The target is a DUF2513 domain-containing protein from Holdemanella.

Target sequence: MKLNQDLVRLLLSAVEASPEPVNLASLDFEGFTRLEIDSHCEELFDRGFIKGEVNKYIGSTDYIAFCLTPEGSAFLESLTTKKLRFLKKLINPILHFVRDVLVQHFANKF

Starting antibody Fv, with VH and VL each numbered sequentially: VH: DVHLQESGPGLVKPSQSLSLTCYVTGYSITNFSYLTWIRQFPGNKLEWMGYIRYRGRTLYNPSLKNRISITRDTSKNQFFLKLNSVTAEDTASYYCAATIRSFGKRTDYWGQGTTLTVSS VL: QIVLTQSPAIMSASPGEKVTLTCSASSTISKYDLYWYQQKPGSSPKLWIYSTSNLASGVPARFSGSGSGTSYSLTISSLEAEDGASYFCHQDYSNPETFGGGTKLEIK

This is the structural model for those sequences.
């Protein structure tokens, strides 16, 4: 299964931020369907990133997260670092372009 | 009602492979949260070897990762341990175990254990 | 890996005494992922306490567990003869899962 990095970051962050067990099945994130969220929860538990319980009912599943494992925390950190690095790559060219426009503008004024 | 029983050769020569079977009755192995192999050395030290989760994903002790394989056959309701390239240091009692972790409870089922000796 | 240290390796006590067994972790673990097992000679380990403080099915109420971070304990409020056994702590928070070396509790 291919994982959406933004959704994984959101789910792992929700676990990390909560001082108490959290039911990931009760979370909604704009832009993601219930099916996407639930399938990601299943995979994150299965990969050993989250400690907790997978409680299966007829027709539904709860994902009770106690905490992140060390592996889950490291993975969340790597996703956060990747996002920051990507944003820096996007922002730096924009900043250089803006600087060059301003330099040209002031040079033309005298 | 749930019963686990290990079965294996008892004696294995160095450099050979150890193969153990865990026979499970009273519950489908696909309904446990995970299925585990643990060994206990002379002197009573316990070592977690690895497990296979209900979706089939495995996790192994890094000290054994290049030598260990845990598999299952859901049609026979059995799961297996293979340990390659054994030495005298692998002499131990081997246990299979199955765990249910859900609804605020944890239940373990353990086999009685089987002793494996590695000797030439 | 997380090393679980249990000291002493052997402890003796009389019926009726309060007994506390300790388990020290080399780094912080989640209280939900700390367990205790009881093992008698000739038998496999039995889950005794899970998630630090929850008694497994059939475990007498005289047993209790507590702890957090790196320090955990199992307490028997009034020791009984049948409690003579080896007790192992276990963690499944971090890979590999590990067991403590055990404390053998002998009844005087």
């Amino acid at each position: 299964m291919k994982l959406n990095q933004d959704l994984v970051r959101l789910l792992l962050s929700a676990v990390e931020a909560s001082p108490e067990p959290v039911n990931l099945a009760s979370l909604d994130f704009e832009g993601f369907t219930r099916l996407e969220i639930d399938s990601h929860c299943e995979e994150l538990f299965d990969r050993g990133f989250i400690k907790g319980e997978v409680n299966k009912y007829i027709g539904s599943t709860d994902y009770i997260a106690f905490c992140l494992t060390p592996e889950g925390s490291a993975f969340l950190e790597s996703l956060t670092t990747k996002k920051l690095r990507f944003l820096k790559k996007l922002i730096n060219p924009i900043l250089h372009f803006v600087r060059d426009v301003l330099v040209q503008h002031f040079a033309n004024k005298f | 009602d749930v019963h686990l029983q290990e079965s294996g050769p008892g004696l294995v020569k160095p450099s050979q492979s150890l193969s153990l079977t865990c026979y499970v009755t009273g519950y489908s192995i696909t309904n446990f949260s995970y299925l585990t192999w643990i060994r206990q050395f002379p002197g009573n030290k316990l070592e977690w070897m690895g497990y296979i989760r209900y979706r089939g994903r495995t996790l192994y002790n890094p000290s054994l990762k290049n030598r260990i394989s845990i598999t299952r056959d859901t049609s026979k309701n059995q799961f297996f341990l293979k340990l390659n390239s054994v030495t005298a240091e692998d002499t131990a009692s081997y246990y299979c175990a199955a765990t249910i972790r859900s609804f605020g409870k944890r239940t373990d089922y353990w086999g009685q254990g089987t002793t494996l000796t590695v000797s030439s | 890996q997380i090393v679980l240290t249990q000291s002493p390796a052997i402890m003796s006590a009389s019926p009726g005494e309060k007994v506390t067994l300790t388990c020290s972790a080399s780094s912080t673990i989640s209280k939900y992922d700390l367990y205790w097992y009881q093992q008698k000679p000739g038998s496999s380990p039995k889950l005794w306490i899970y998630s630090t403080s929850n008694l497994a099915s059939g475990v007498p109420a005289r047993f209790s567990g507590s702890g957090s971070g790196t320090s955990y304990s199992l307490t028997i409020s009034s020791l009984e003869a049948e409690d003579g056994a080896s007790y192992f702590c276990h963690q499944d928070y971090s890979n590999p899962e590990t067991f403590g070396g055990g404390t053998k509790l002998e009844i005087k």

All structures and binding outcomes described here are computed predictions, not measurements.

The first candidate carries VH R55H and VL D92G. VH Arg55, in CDR-H2, forms salt bridges with target Glu42, Glu43 and Asp46, while VL Asp92, in CDR-L3, pairs with target Lys51. If the binder undergoes these substitutions, the complex is predicted to form far less readily. No reliable pose emerges, so the new contacts are unknown. Lost charge pairing is a plausible cause, and the starting design remains the template.

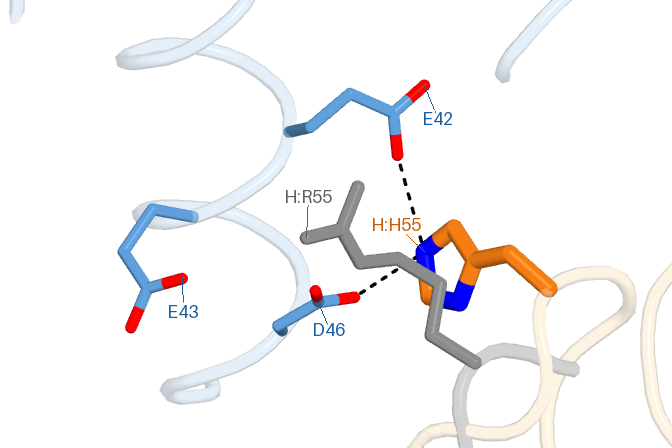
VH R55H is shown with the old side chain in gray, the new one in orange, and target Glu42, Glu43 and Asp46 in blue. Here and below, any dashes link polar atoms that lie close in one sampled model; some don't hold up in repeat predictions, and the text doesn't count them.

VH L59Y and VH S102R replace a CDR-H2 leucine with no persistent contact and a CDR-H3 serine that grazes target Glu53, Val54 and Asn55. On this prediction, the pair would make binding stronger, and both enter the template. VH Tyr59 hydrogen-bonds to the backbone of target Asp46 and Arg47 and rests against the latter, while VH Arg102 stays peripheral. The tyrosine's reach or the added positive charge near an acidic surface could contribute.

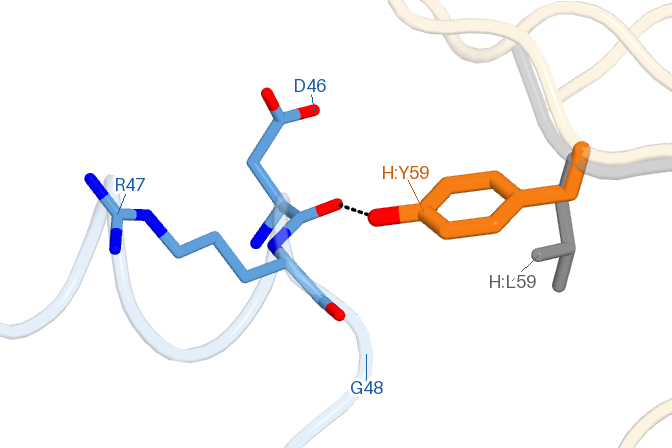
VH L59Y is shown with target Asp46, Arg47 and Gly48.

The next candidate combines VH R53K and VL Y93L. VH Arg53 forms a salt bridge with target Asp46; VL Tyr93 lies against target Cys67, Thr69 and Pro70 and bonds to the Leu68 backbone. With these substitutions, the modelled binder appears to bind about as tightly, and the template stands. The lysine instead bonds to the backbone of target Phe45, and the leucine keeps only Pro70, contacts that may suffice as replacements.

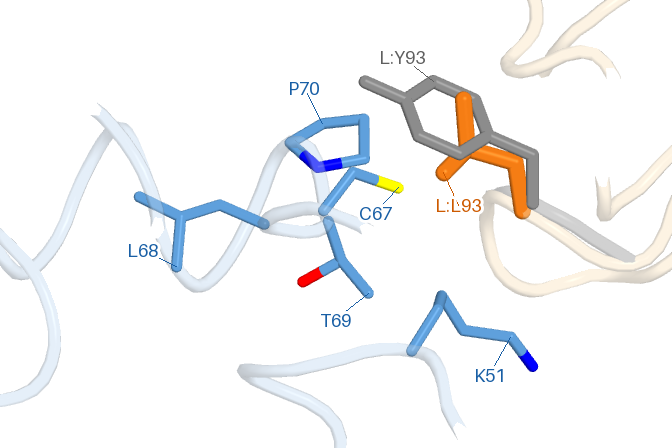
VL Y93L is shown with target Lys51 and Cys67 to Pro70.

VH R55S, VL S30E and VL Y93W come together. VH Arg55 now pairs with target Glu43 and leans on Asp46, VL Ser30 in CDR-L1 brushes target Cys67, and VL Tyr93 covers target Cys67 to Pro70. After these substitutions, the binder is expected to bind much more loosely, and none is kept. The complex cannot be placed with confidence, but removing a positive charge and adding a negative one may suit this acidic site poorly.

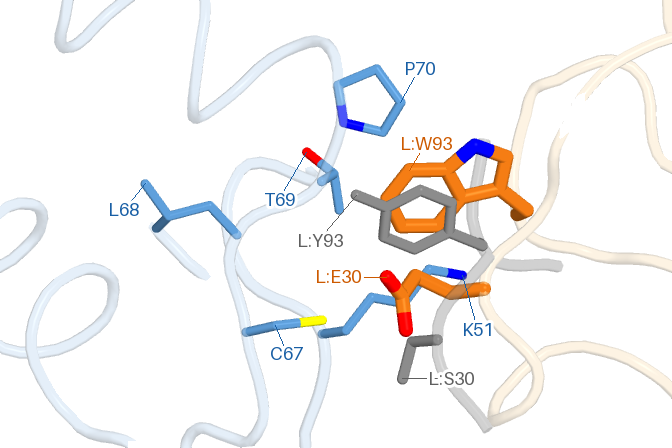
VL Y93W and S30E are shown with target Lys51 and Cys67 to Pro70.

Another candidate joins VH F103N and G104F with VL D33F. In CDR-H3, Phe103 contacts target Asn55 and Tyr57, and both it and Gly104 make backbone hydrogen bonds to target Glu53; VL Asp33 touches target Lys51. The change is predicted to help binding, and all three substitutions join the template.

VH Asn103 keeps only the Glu53 bond, whereas VH Phe104 keeps its own and reaches target Pro21, Ile64 and Phe66. VL Phe33 adds target Phe66 and Cys67. Elsewhere, VH Arg55 gains contact with target Glu42 and VL Ser94 with target Glu71, while salt bridges from VH Arg101 and VL Asp92 disappear. Burial of nonpolar surface probably outweighs the losses, although no single substitution can be credited.

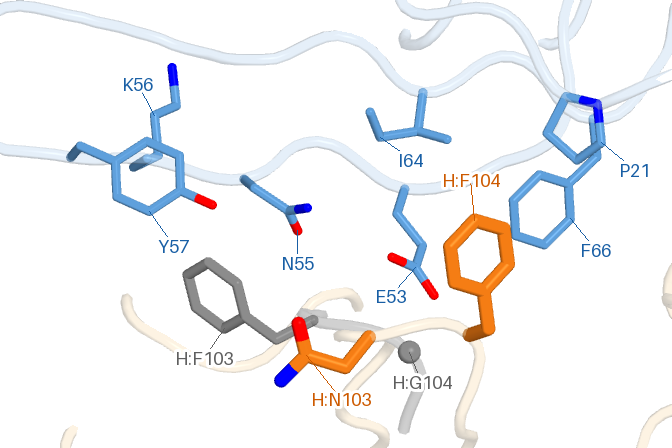
VH F103N and G104F are shown with target Pro21, Glu53, Asn55, Tyr57, Ile64 and Phe66.

VL F33L and S94A alter the phenylalanine against target Lys51, Phe66 and Cys67, and a serine that touches target Pro70 and bonds to Glu71. Relative to the template, the pair is predicted to benefit binding, and it is carried forward. VL Leu33 retains target Lys51 and Phe66, and VL Ala94 retains Pro70. VL Tyr32 gains a hydrogen bond to target Glu20 and VH Arg101 settles against target Glu53, though VL Tyr93 loses its backbone bond. The smaller side chains may let their neighbours seat better.

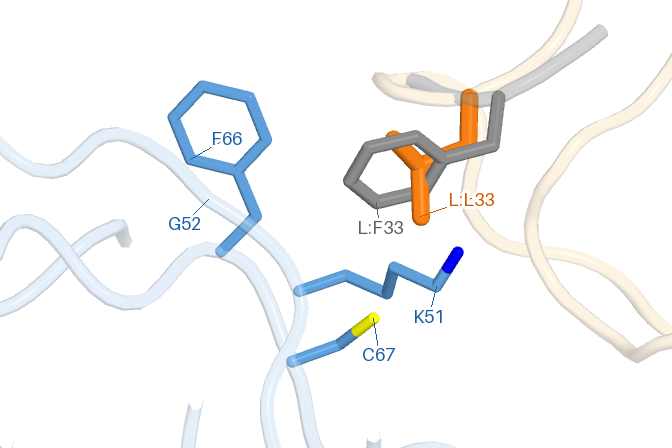
VL F33L is shown with target Lys51, Gly52, Phe66 and Cys67.

VH F104Y and VL Y93D change the rings lying, respectively, on target Pro21, Ile64 and Phe66 and on target Cys67 and Pro70. If the binder takes both, the complex is expected to form far less readily, so the template is retained. VH Tyr104 reproduces the old contacts, but VL Asp93 only skims the surface. A short, charged group probably covers this patch badly, though burying the new hydroxyl could also cost.

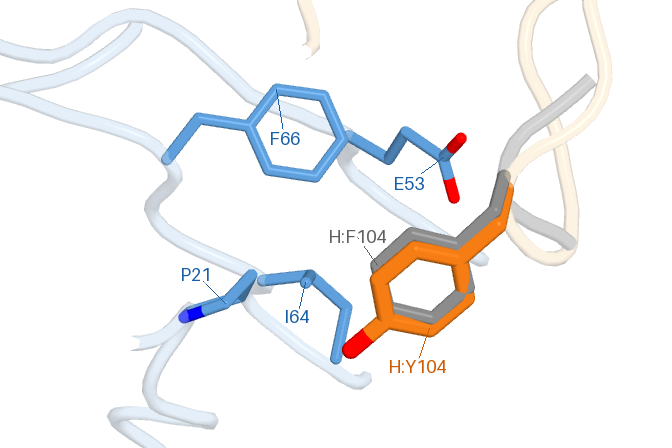
VH F104Y is shown with target Pro21, Glu53, Ile64 and Phe66.

VH Y59F, VL Y32F and VL Y93L each replace a tyrosine. The first bonds to the target backbone at Asp46 and Arg47, the second bonds to target Glu20, and the third covers target Cys67 and Pro70. On this prediction, binding would be about the same, and the template is unchanged. The hydrogen bonds vanish, but VH Phe59 meets target Arg47 and Gly48, VL Phe32 keeps target Pro21 and Phe66, and VL Leu93 keeps target Pro70. These hydroxyls therefore seem dispensable.

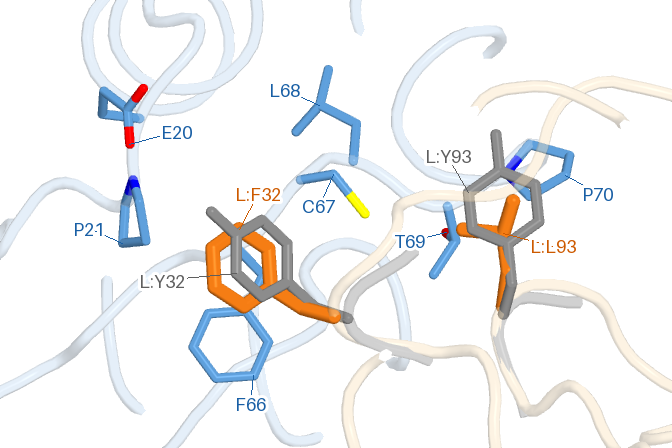
VL Y93L and Y32F are shown with target Glu20, Pro21 and Phe66 to Pro70.

VH R102E and VL D92P replace an arginine lightly touching target Glu53 and Asn55 to Tyr57, and an aspartate whose backbone bonds to target Lys51. With this pair, the modelled binder appears to bind less tightly, and neither is adopted. The proline preserves the bond, the glutamate remains marginal, and VH Tyr51 gains a bond to target Lys51. The contacts do not explain the decline; repulsion from target Glu53 or loop strain might.

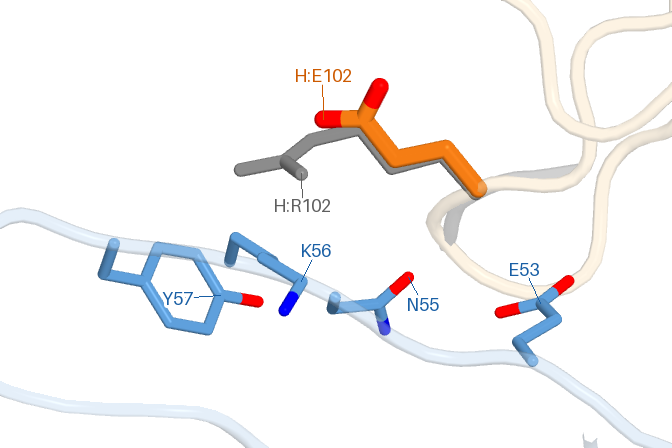
VH R102E is shown with target Glu53, Asn55, Lys56 and Tyr57.

The following candidate carries VH Y54R, VH R57K and VL Y93T. VH Tyr54 bonds to target Glu42 and touches Lys56, VH Arg57 bridges to target Glu43 and Asp46, and VL Tyr93 covers target Cys67 and Pro70. After these substitutions, looser binding is predicted, and the template stays. VH Arg54 and VL Thr93 make only glancing contact, and VH Lys57 touches target Asp46 without a salt bridge. Gains elsewhere, including a bridge from VH Arg101 to target Glu53, apparently fail to compensate.

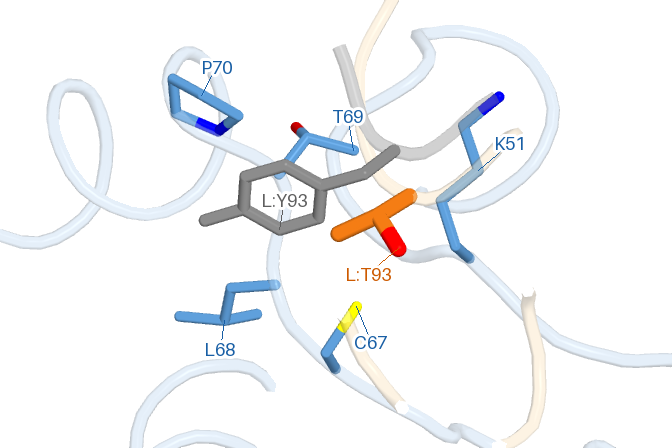
VL Y93T is shown with target Lys51 and Cys67 to Pro70.

VH R53H and VL N95F affect the arginine paired with target Asp46 and an asparagine at the edge of target Lys51 and Glu71. The change is computed to hurt binding greatly and is discarded. VH His53 still contacts Asp46, with a hydrogen bond replacing the salt bridge, while VL Phe95 scarcely reaches target Glu71. A shorter, mostly neutral histidine may serve this acid worse than arginine or lysine, although the phenylalanine could share the blame.

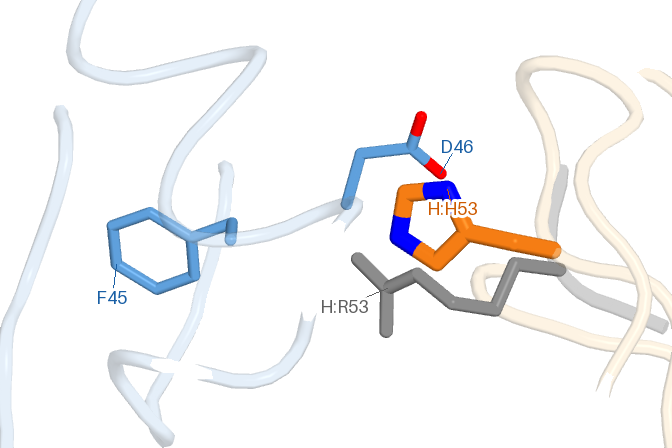
VH R53H is shown with target Phe45 and Asp46.

VH Y54R, VH R57F and VL Y93F replace, in order, the partners of target Glu42 and Lys56, of Glu43, Asp46 and Arg47, and of Cys67 and Pro70. The set is predicted to be strongly detrimental relative to the template, which is kept. VL Phe93 preserves its packing, VH Arg54 bonds to the backbone of target Val54, and VH Phe57 merely rests on target Asp46. Lost side-chain bonds between CDR-H2 and the acidic helix are the likelier cause.

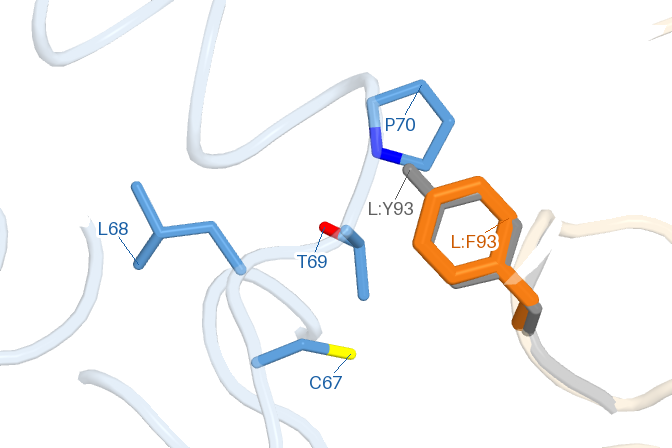
VL Y93F is shown with target Cys67 to Pro70.

VH R102F and VL Y32F exchange the arginine skirting target Glu53 and Asn55 to Tyr57, and the tyrosine bonded to target Glu20. With both, the binder appears in the prediction to bind just as tightly, leaving the template in place. VH Phe102 lies against target Asn55 and Tyr57, while VL Phe32 loses the bond but keeps its packing. The effects may be small or may cancel.

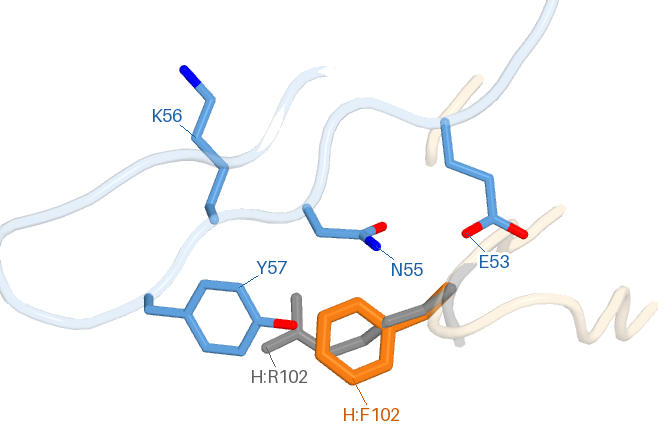
VH R102F is shown with target Glu53, Asn55, Lys56 and Tyr57.

VH R55K, VL S30M and VL Y93N alter residues resting, respectively, on target Glu42 and Asp46, on Cys67, and on Cys67 and Pro70. After these substitutions, the binder is expected to bind far more loosely, and none is retained. The lysine keeps the arginine's contacts, the methionine shifts to target Pro21 and Phe66, and the asparagine hardly engages. VL Tyr32 also loses its bond to target Glu20. Uncovering target Cys67 and Pro70 plausibly contributes.

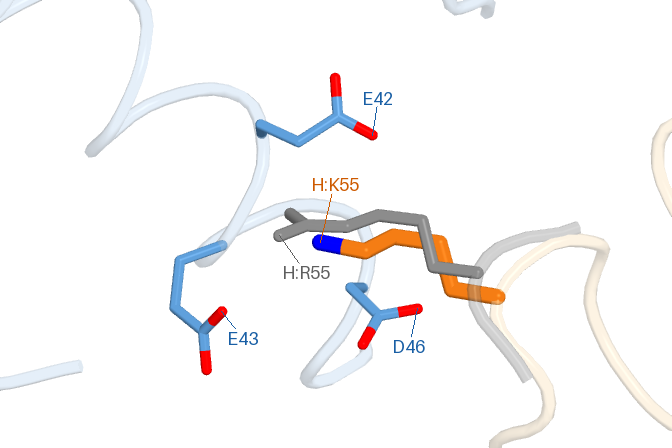
VH R55K is shown with target Glu42, Glu43 and Asp46.

VH R55T and R102Y replace the arginine against target Glu42 and Asp46 and the one grazing the strand around target Asn55. The change is predicted to be neutral for binding and is not carried forward. VH Thr55 hydrogen-bonds to target Asp46, and VH Tyr102 covers target Asn55 and Tyr57. VH Arg55 has no salt bridge in this template, which may explain why it can be spared here.

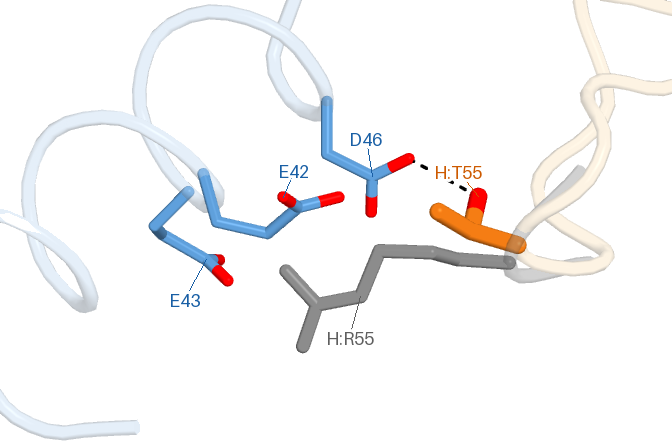
VH R55T is shown with target Glu42, Glu43 and Asp46.

VH Y59A and VL D92G truncate the tyrosine bonded to target Asp46 and Arg47 and the aspartate bonded to target Lys51. Relative to the template, the pair is expected to be neutral, and neither is adopted. VL Gly92 keeps the backbone bond, which needs no side chain. VH Ala59 disengages and VH Arg57 loses its bridge to target Asp46, but VH Arg101 pairs with target Glu53 and reaches Phe66, perhaps compensating.

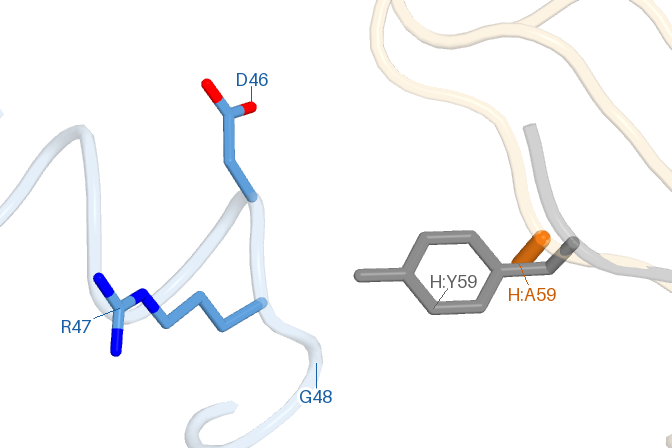
VH Y59A is shown with target Asp46, Arg47 and Gly48.

VH Y59L, VL Y32D and VL Y93I remove the tyrosines facing, respectively, target Asp46 and Arg47, target Glu20, Pro21 and Phe66, and target Cys67 and Pro70. If the binder undergoes all three, the complex is predicted to form less readily, so the template holds. VH Leu59 makes no lasting contact, VL Asp32 keeps only target Phe66, and VL Ile93 only target Cys67. Thinner packing and an acid near target Glu20 may both contribute.

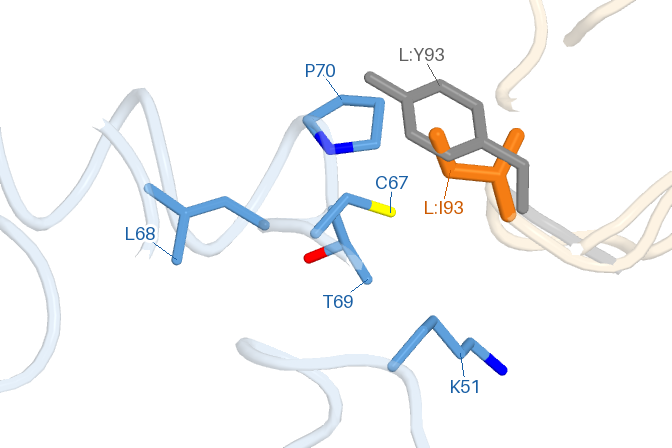
VL Y93I is shown with target Lys51 and Cys67 to Pro70.

VH R57K and VL Y93W replace the arginine bridging target Glu43 and Asp46 and the tyrosine on target Cys67 and Pro70. On this prediction, binding would be little different, and the template remains. VH Lys57 loses the salt bridges, while VL Trp93 covers target Thr69 and Pro70 and bonds to the Leu68 backbone. The larger ring may offset that loss, or lysine's charge may be enough.

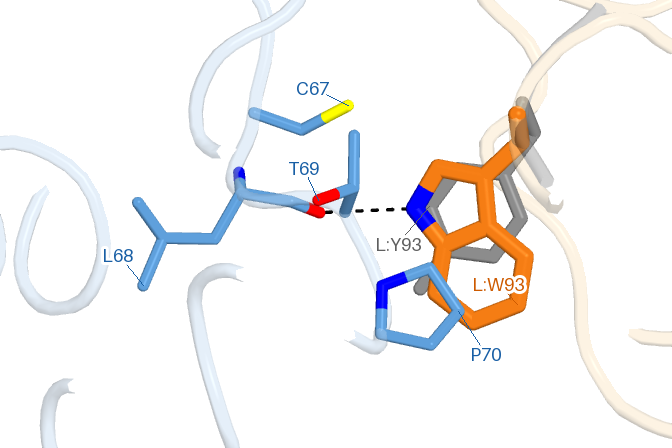
VL Y93W is shown with target Cys67 to Pro70.

The best design overall is the sixth candidate, carrying VH L59Y, S102R, F103N and G104F with VL D33L and S94A. Its interface is confidently modelled, and it is predicted to bind far better than the starting design.

Final sequence: VH: DVHLQESGPGLVKPSQSLSLTCYVTGYSITNFSYLTWIRQFPGNKLEWMGYIRYRGRTYYNPSLKNRISITRDTSKNQFFLKLNSVTAEDTASYYCAATIRRNFKRTDYWGQGTTLTVSS VL: QIVLTQSPAIMSASPGEKVTLTCSASSTISKYLLYWYQQKPGSSPKLWIYSTSNLASGVPARFSGSGSGTSYSLTISSLEAEDGASYFCHQDYANPETFGGGTKLEIK

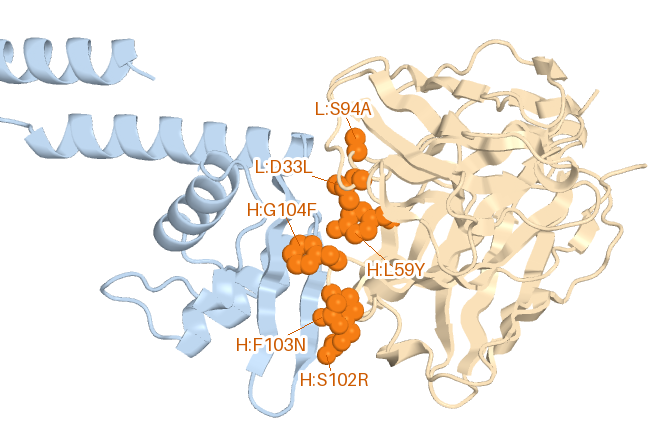
The final complex is shown with the target in pale blue, the binder in pale orange, and side chains differing from the start as orange spheres.

The predictions favor a binder that meets the target's acidic helix with positive and hydrogen-bonding groups while covering the nearby nonpolar surface. VH Arg53, Tyr54 and Arg57 serve target Glu42, Glu43 and Asp46, with lysine tolerated at VH 53 or 57 in some combinations. Around target Pro21, Ile64 and Phe66, the favored arrangement has aromatic rings at VH 104 and VL 32 and leucine at VL 33. Target Pro70 appears to suit a large hydrophobic residue at VL 93, such as tyrosine, leucine or tryptophan, beside alanine at VL 94. Backbone bonds hold target Glu53 and Lys51, while VH 59 and 102 accept several side chains.

Because the substitutions come in groups, the cautions are inferences. The predictions disfavor short polar residues at VL 93, acids at VL 30, VL 32 or VH 102, arginine at VH 54, and neutral replacements for CDR-H2 arginines engaged in salt bridges.